Biochemist: A phenylalanine on a target helix marks this site, near a loop carrying two more. The target is a bacterial START domain-containing protein: MSFGKGVKSQNLLDSLHVEDGWIINNILDDGTHFYTKNIKALNQVAVKVSQVTNIFPKYIKSVVMDLDKYGEFLSNSNTMSSSILFLAEEYVDGYQHIRVSLPFFSDRRYCFRMFDQDLPLDSSGAFVEWFLLDENLEYANFLKQNNPEATYINIGSGAWSAKVIDSSRYDISYRLIMDPGGAIPDFLIQKINSISIINLFHDVMSEAKRRATF

The starting minibinder is: MSFLDYILNKVENGEKITKQLLKTLMLALALIDNEISKKILDELEEALEDNDEEKIYEILRKYRKQARKFYKDNFSDFDDFDPEDFKKFKN

Predicted starting complex, target first:
Amino acid sequence: MSFGKGVKSQNLLDSLHVEDGWIINNILDDGTHFYTKNIKALNQVAVKVSQVTNIFPKYIKSVVMDLDKYGEFLSNSNTMSSSILFLAEEYVDGYQHIRVSLPFFSDRRYCFRMFDQDLPLDSSGAFVEWFLLDENLEYANFLKQNNPEATYINIGSGAWSAKVIDSSRYDISYRLIMDPGGAIPDFLIQKINSISIINLFHDVMSEAKRRATF
Amino acid sequence: MSFLDYILNKVENGEKITKQLLKTLMLALALIDNEISKKILDELEEALEDNDEEKIYEILRKYRKQARKFYKDNFSDFDDFDPEDFKKFKN
Repeated sequence: MSFGKGVKSQNLLDSLHVEDGWIINNILDDGTHFYTKNIKALNQVAVKVSQVTNIFPKYIKSVVMDLDKYGEFLSNSNTMSSSILFLAEEYVDGYQHIRVSLPFFSDRRYCFRMFDQDLPLDSSGAFVEWFLLDENLEYANFLKQNNPEATYINIGSGAWSAKVIDSSRYDISYRLIMDPGGAIPDFLIQKINSISIINLFHDVMSEAKRRATF
Repeated sequence: MSFLDYILNKVENGEKITKQLLKTLMLALALIDNEISKKILDELEEALEDNDEEKIYEILRKYRKQARKFYKDNFSDFDDFDPEDFKKFKN
């Protein structure tokens, strides 16, 4: 089953939060745990990474929410642009454009809505969540004027969570599913998501460590 | 049989490699992202720019052992490739 037109990215977020189905596939050299999960509605594989850290979640949250600064700390910053479209009281809408330098492929672009919350020090839970927005709604006019040749990614969602280990340690996780479009076979979609989540997680955790000034 | 084995069998048999198969292979090579996969990808891109179909077969023959190794190391979970599953992505 391919991505259906009726599957909303917000519903994907609910699927990411369900704990059943996450299977550990690998432990990376730096101790990062990597998991996969089959999402039946999409016939796709979601990915998750986690790591125990002494970085407080508020620093990680500040990095993830700093959309205009992604070009300053991401290791792939020369292929991605990232900007804020709208700041609301309870969410931020962002826009990202990804250059793809391969024959037969166009660049990728998407608008997304991102929510954050402060976690109490002794609480576990999600502290950032996002989902992709439909290209035909709030930002349709913006998209006509910005990178109109790029493939729009309609379906995707992600979540950053913390689980308290003790007073100074947290198990930080990031969960992701995204369909890059362009008639890409499912096994390559899984690989793209795997590479993307690992790279982003490392970049965010590295910048958060820098901001925590240890 | 892996996706790469499917393509390499077509090369050995002189069978047509469709645009979709080549697109998928080039994306897989880009995702492997090592010194050899980059070299294979660069040579394939040059052959496409030159519209030289025979060169594509020569490149795939030249690198088949290295490509099999790197593909297996990166995509072993997909060794159960079924060509019928691939056909649902026809343009």

Structural biologist: All structures and binding effects here are computed, not measured. Residues numbered from 100 upward are the target's, and lower ones the binder's unless I say otherwise. The binder's second helix spans the target's Leu102–Phe105 loop and the helix bearing Phe187. Each step modifies the template, the best design so far.

Biochemist: Leu27 touches Phe105, Ile184 and Leu188, Ala28 grazes Leu188, and Phe78 meets Phe187 and Gln190. Does L27K+A28I+F78V leave predicted binding unchanged?

Structural biologist: No, it drops sharply, and no reliable pose emerges. Burying lysine among hydrophobic side chains is a plausible cause, though not isolated.

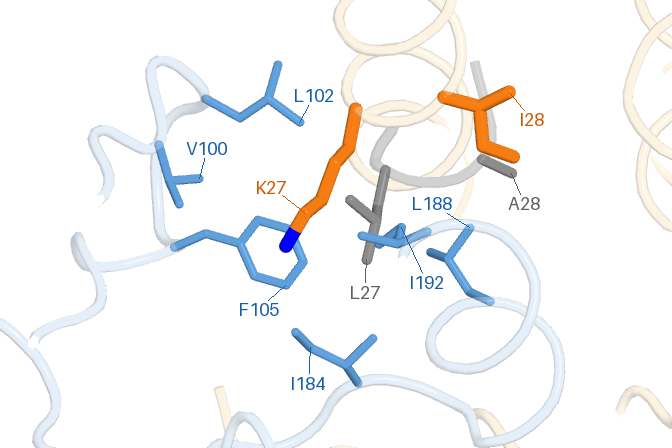
L27K and A28I near Phe105, Ile184 and Leu188, with old side chains gray, new ones orange and target residues blue. The close-ups each come from a single predicted structure, whose polar contacts are dashed; a bond that most other predictions lack is treated as absent in the text.

Biochemist: Ala30 and Leu41 both contact Leu102. Will L27I+A30E+L41V+F78M let the binder engage more strongly?

Structural biologist: No, less strongly in the prediction. Ile27 misses Ile184, Val41 loses Leu102, and Lys23 loses its hydrogen bond to Gly182's backbone. Glu30 adds Pro103 and Met78 trades Phe187 for Lys191. The β-branched replacements may lack leucine's reach.

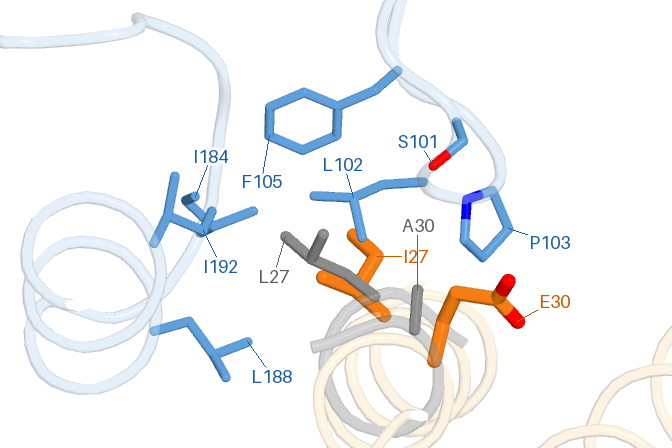
L27I and A30E near Leu102, Pro103 and Ile184.

Biochemist: Lys19 touches Phe104; Leu31 meets Lys191, Ile192 and Ile195; Phe75 covers Phe187, Leu188 and Lys191. Is the interaction likely to be reinforced by K19S+L27E+L31V+F75L?

Structural biologist: No, likely badly undermined, with no dependable pose. Position 27 again carries a charge, while smaller neighbors probably cover less hydrophobic surface.

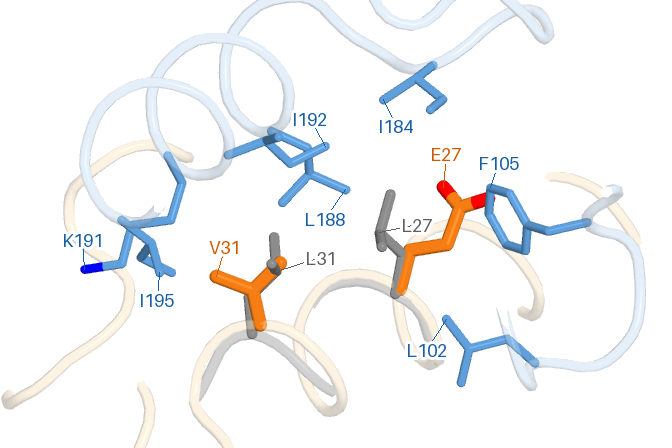
L27E and L31V, overlaid on the template's pose, near Phe105, Leu188 and Ile192.

Biochemist: Thr24 rests against Pro185 and Phe187, Glu45 against Pro103. Does T24V+L31K+E45F leave computed binding unchanged?

Structural biologist: No, it falls steeply, and the placement is uncertain. I suspect the lysine facing Ile192 and Ile195, beside the like-charged Lys191.

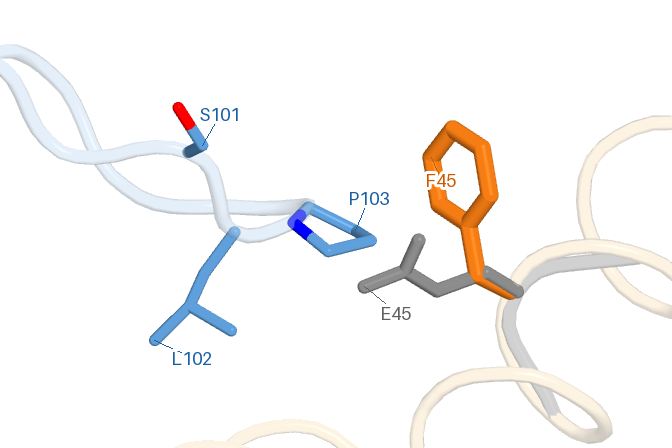
E45F, overlaid on the template's pose, near Leu102 and Pro103.

Biochemist: Besides bonding to Gly182, Lys23 lies against Phe104 and Phe105. Will K19R+K23P+L31Q strengthen engagement?

Structural biologist: No, it is modelled as far weaker. Arg19 leaves Phe104, and the polar Gln31 leaves Lys191. Pro23 keeps both rings but cannot donate a hydrogen bond, and may distort the helix.

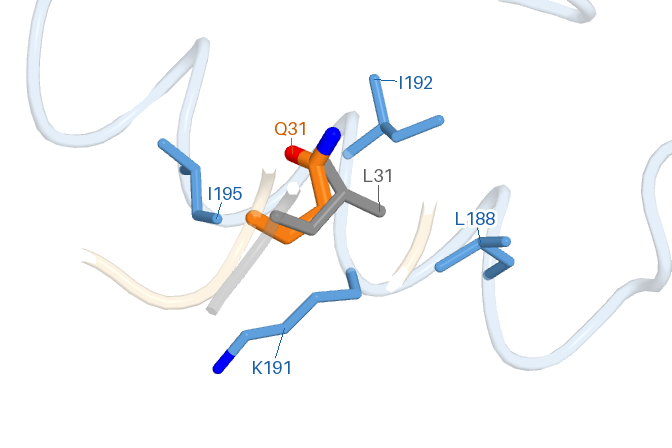
L31Q near Lys191, Ile192 and Ile195.

Biochemist: Phe86 contacts Pro185. Is K23E+L27F+F86Y likely to reinforce the interaction?

Structural biologist: No, likely to undermine it severely. Tyr86 keeps Pro185 and Phe27 adds Leu102 and Ile192, but Glu23 loses Phe105 and Gly182, and Leu31 loses Ile195. Glutamate is no donor, and the larger ring may displace neighbors.

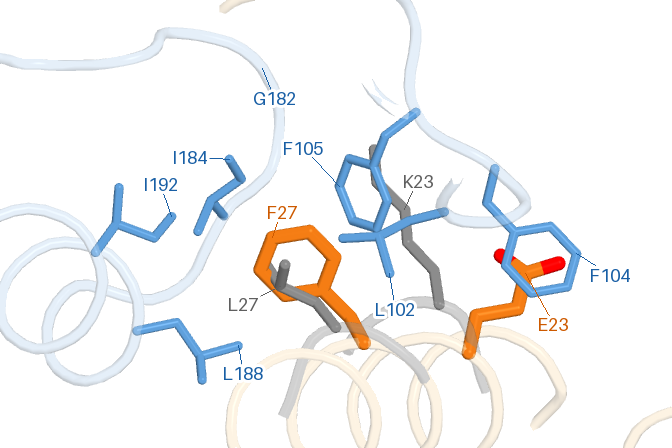
L27F and K23E near Phe104, Phe105 and Gly182.

Biochemist: Tyr71 only brushes Phe187. Does K19E+L31I+Y71V leave predicted binding unchanged?

Structural biologist: No, it goes far down. Glu19 keeps Phe104 and Ile31 adds Leu188, but Val71 is out of contact and Phe75 leaves Leu188 and Lys191. Perhaps Tyr71 helps position Phe75.

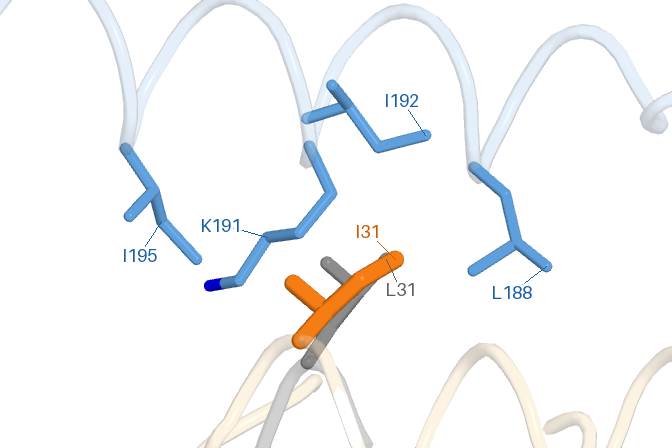
L31I near Leu188, Ile192 and Ile195.

Biochemist: Phe3 also touches Phe187. Will F3A+K19R+F75M tighten the binder's hold?

Structural biologist: No, the expected hold is weaker. Ala3 and Arg19 keep their partners, while Met75 retains only Lys191. A flexible chain probably covers Phe187 and Leu188 less well than a ring.

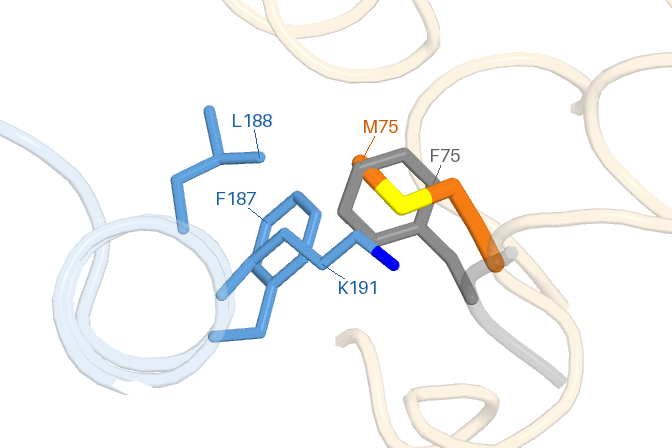
F75M near Phe187, Leu188 and Lys191.

Biochemist: Asn74 makes a backbone hydrogen bond to Lys191. Is L27V+A28Q+Y71F+N74Q likely to reinforce the interaction?

Structural biologist: No, likely to weaken it greatly, leaving no trustworthy pose. Valine may underfill Leu27's space, while glutamine puts a polar group beside Leu188.

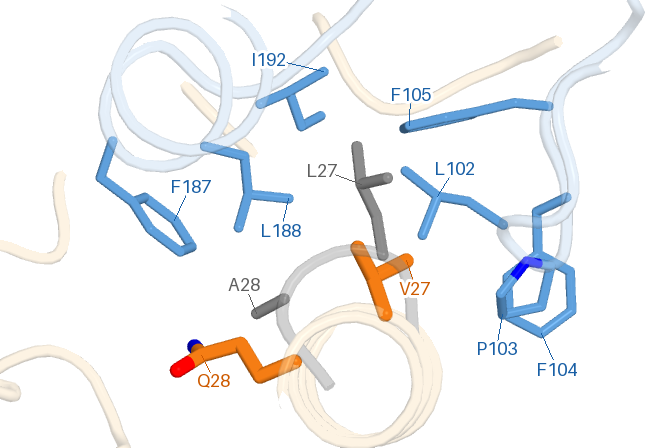
L27V and A28Q near Phe105 and Leu188.

Biochemist: Leu22 sits against Phe104. Does K19N+L22F+L41H+F78L leave modelled binding unchanged?

Structural biologist: No, it declines heavily. Phe22 keeps Phe104, but Asn19 loses it, His41 and Leu78 only skim the target, and Met26 and Leu48 leave Pro103. The grip on that loop apparently loosens.

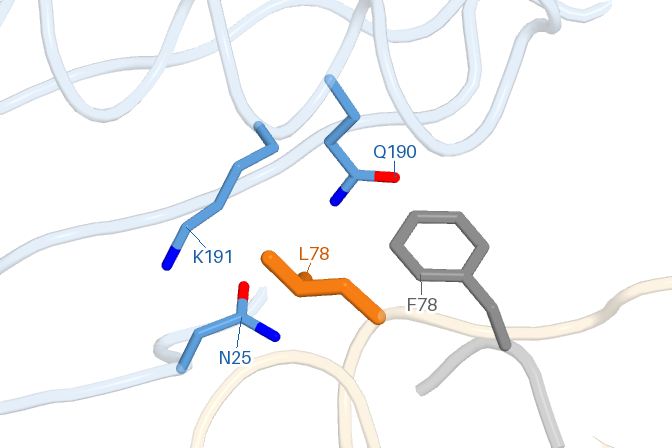
F78L, with the template overlaid on the new pose, near the target's Asn25, Gln190 and Lys191.

Biochemist: Lys38, Leu60 and Ala67 have no lasting target contact. Will K38E+L60I+A67K+Y71F strengthen engagement?

Structural biologist: No, it is predicted to weaken. None of the new residues holds the target, yet Phe75 again leaves Leu188 and Lys191. Both steps that show this shift alter Tyr71, suggesting an indirect role for it.

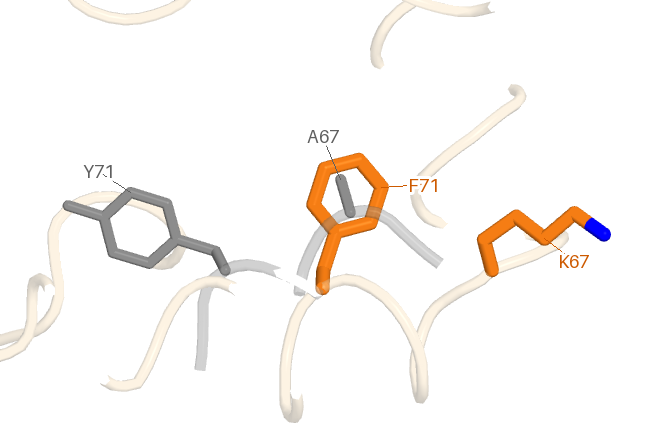
Y71F and A67K, with the template overlaid on the new pose and no target residue close enough to draw.

Biochemist: Gln20 hydrogen-bonds to the backbone of Ala183, which Phe89 grazes. Is Q20Y+T24V+F86Y+F89L likely to reinforce the interaction?

Structural biologist: Yes, likely reinforced, and this becomes the template. Tyr20 keeps the bond and also leans on Ala183, as does Leu89. Val24 and Tyr86 contact Pro185, and Leu31 gains Leu188. Added nonpolar contact with the bond preserved may explain it, though no substitution earns sole credit. T24V and F86Y both appeared in losing combinations, so a loss need not condemn every member.

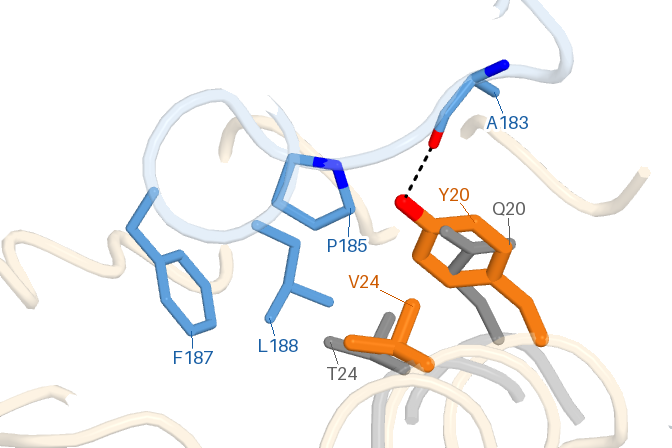
T24V and Q20Y near Ala183, Pro185 and Phe187.

Biochemist: Asp85 has no regular target partner, while Tyr20 now holds Ala183. Does K19R+Y20F+D85K leave predicted binding unchanged?

Structural biologist: Yes, roughly unchanged, so the template stays. Arg19 keeps Phe104, though Leu22 loses it. Phe20, lacking the hydroxyl, loses the hydrogen bond, while Lys85 forms a salt bridge with Asp186. These may offset each other.

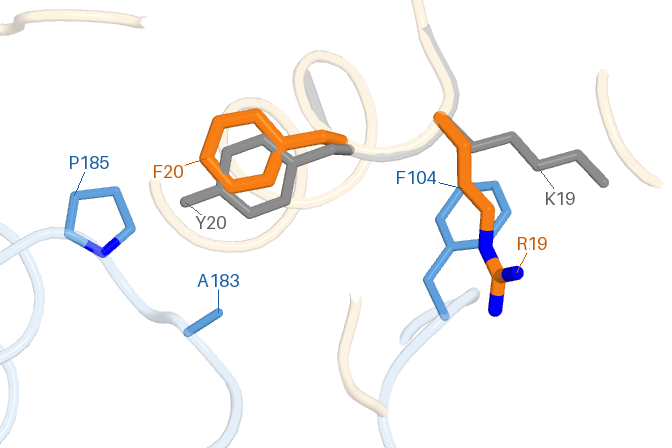
Y20F and K19R near Phe104, Ala183 and Pro185.

Biochemist: Leu22, Leu41 and Phe75 still touch Phe104, Leu102 and the Phe187 helix, respectively. Will L22I+L41F+F75S strengthen engagement?

Structural biologist: No, the computed engagement is much weaker. Phe41 keeps Leu102, but Ile22 and Ser75 lose contact, and Asn74's bond to Lys191 goes. Serine seems too small and polar to replace that ring.

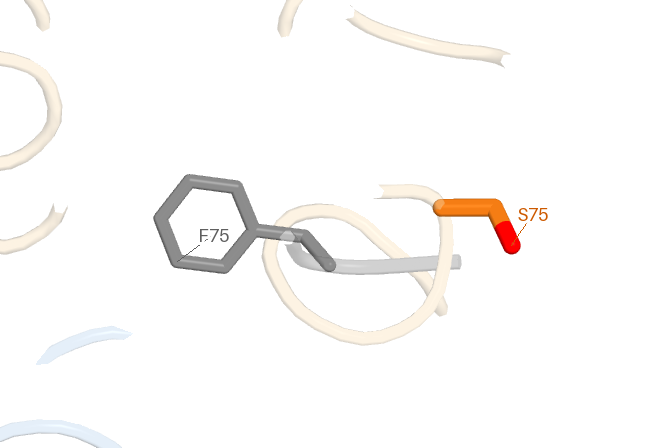
F75S, with the template overlaid on the new pose and no target residue close enough to draw.

Biochemist: In this template Leu27 also reaches Leu102, with Glu45 on Pro103 and Tyr86 on Pro185. Is L27M+E45R+F75D+Y86F likely to reinforce the interaction?

Structural biologist: No, likely to undermine it greatly. The pose shifts: Met27 retains only Leu188, and Arg45 and Asp75 disengage, although Phe86 adds Phe187. Disturbing both central hydrophobic positions probably lets the binder slide.

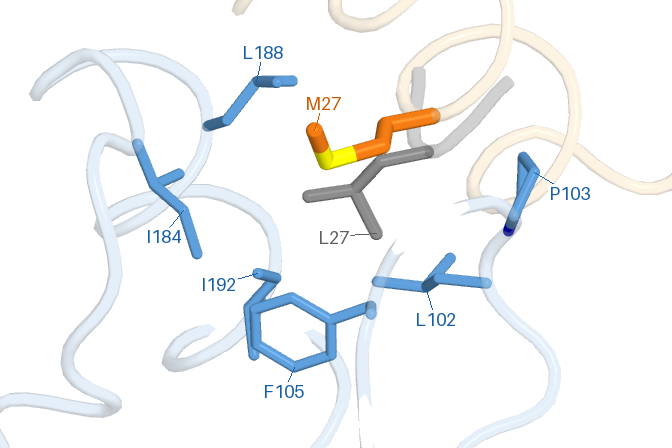
L27M near Leu102, Phe105 and Leu188.

Biochemist: Phe3 remains on Phe187, Leu41 on Leu102, and Lys23 on Phe104, Phe105 and Gly182. Does F3V+K23W+L41Y leave expected binding unchanged?

Structural biologist: No, it drops a long way. Val3 keeps Phe187, but Tyr41 merely brushes Leu102, and Trp23 trades Phe104 and the Gly182 bond for Ile184. Bulky rings may crowd the target loop.

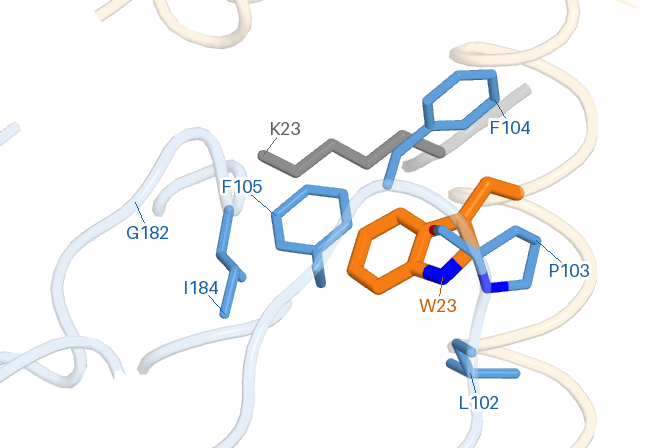
K23W near Phe104, Phe105, Gly182 and Ile184.

Biochemist: Phe78 now only skims Phe187, Gln190 and the target's Asn25. Leu89 touches Ala183, and Asn91 has no stable partner. Will F78D+L89E+N91E strengthen engagement?

Structural biologist: Yes, it is predicted to be stronger, and this becomes the template. Asp78 and Glu89 make no persistent contact, and Glu91 just grazes Gly182, so contacts don't explain the gain. Acidic residues may simply suit a solvent-exposed tail.

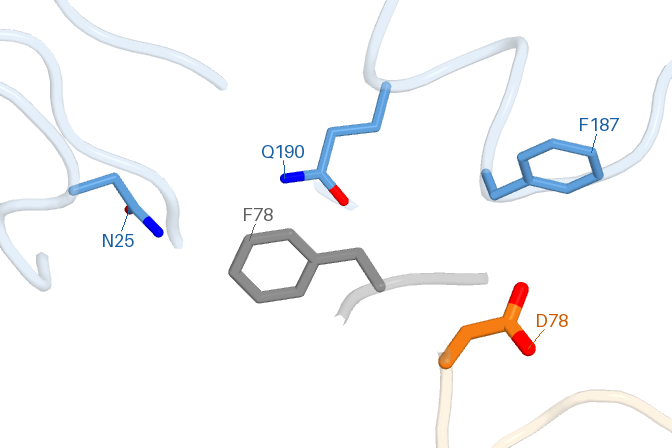
F78D near the target's Asn25, Phe187 and Gln190.

Biochemist: Lys19 and Tyr20 still hold Phe104 and Ala183, and Asn34 sits clear of the target. Is K19R+Y20F+N34D likely to reinforce the interaction?

Structural biologist: No, likely to undermine it. Arg19 keeps Phe104, Asp34 stays clear, and Phe20 again loses the hydrogen bond. No salt bridge compensates this time, which could explain the difference, though the template also differs.

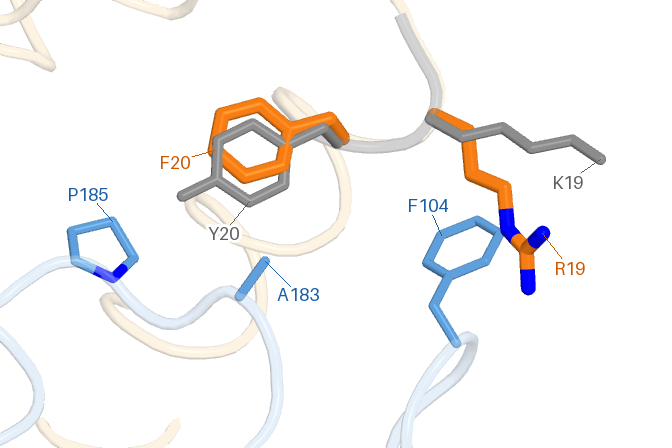
Y20F and K19R beside Phe104, Ala183 and Pro185.

Biochemist: Which design is best overall?

Structural biologist: The one carrying Q20Y+T24V+F86Y and F78D+L89E+N91E, with glutamate superseding the interim Leu89. Its interface is confidently modelled, and it is predicted to bind better than the start: MSFLDYILNKVENGEKITKYLLKVLMLALALIDNEISKKILDELEEALEDNDEEKIYEILRKYRKQARKFYKDNFSDDDDFDPEDYKKEKE

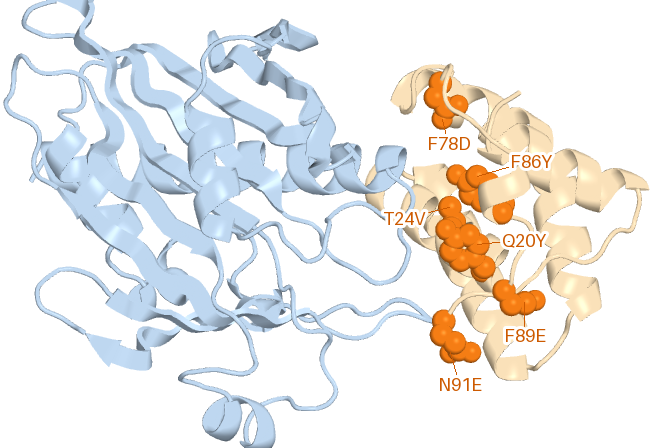
The final complex, target pale blue and binder pale orange, with side chains that differ from the start as orange spheres.

Biochemist: So what does this target want?

Structural biologist: The predictions favor a closely fitted hydrophobic center: Leu27 among Leu102, Phe105, Ile184 and Leu188; Leu31 against Ile192 and Ile195; and Phe75 over Phe187, Leu188 and Lys191. Every variant changing one of these fares worse, though always alongside other substitutions. Leucines at 22 and 41 cover the Leu102–Phe105 loop.

Around that center they favor side chains combining nonpolar contact with a backbone hydrogen bond, Lys23 to Gly182 and Tyr20 to Ala183. Val24 and Tyr86 suit Pro185, and the tail accepts acidic residues at 78, 89 and 91. They disfavor charge, β-branching or a size change in the center, bulky rings at 23 or 41, and replacing Tyr71, even though it hardly meets the target.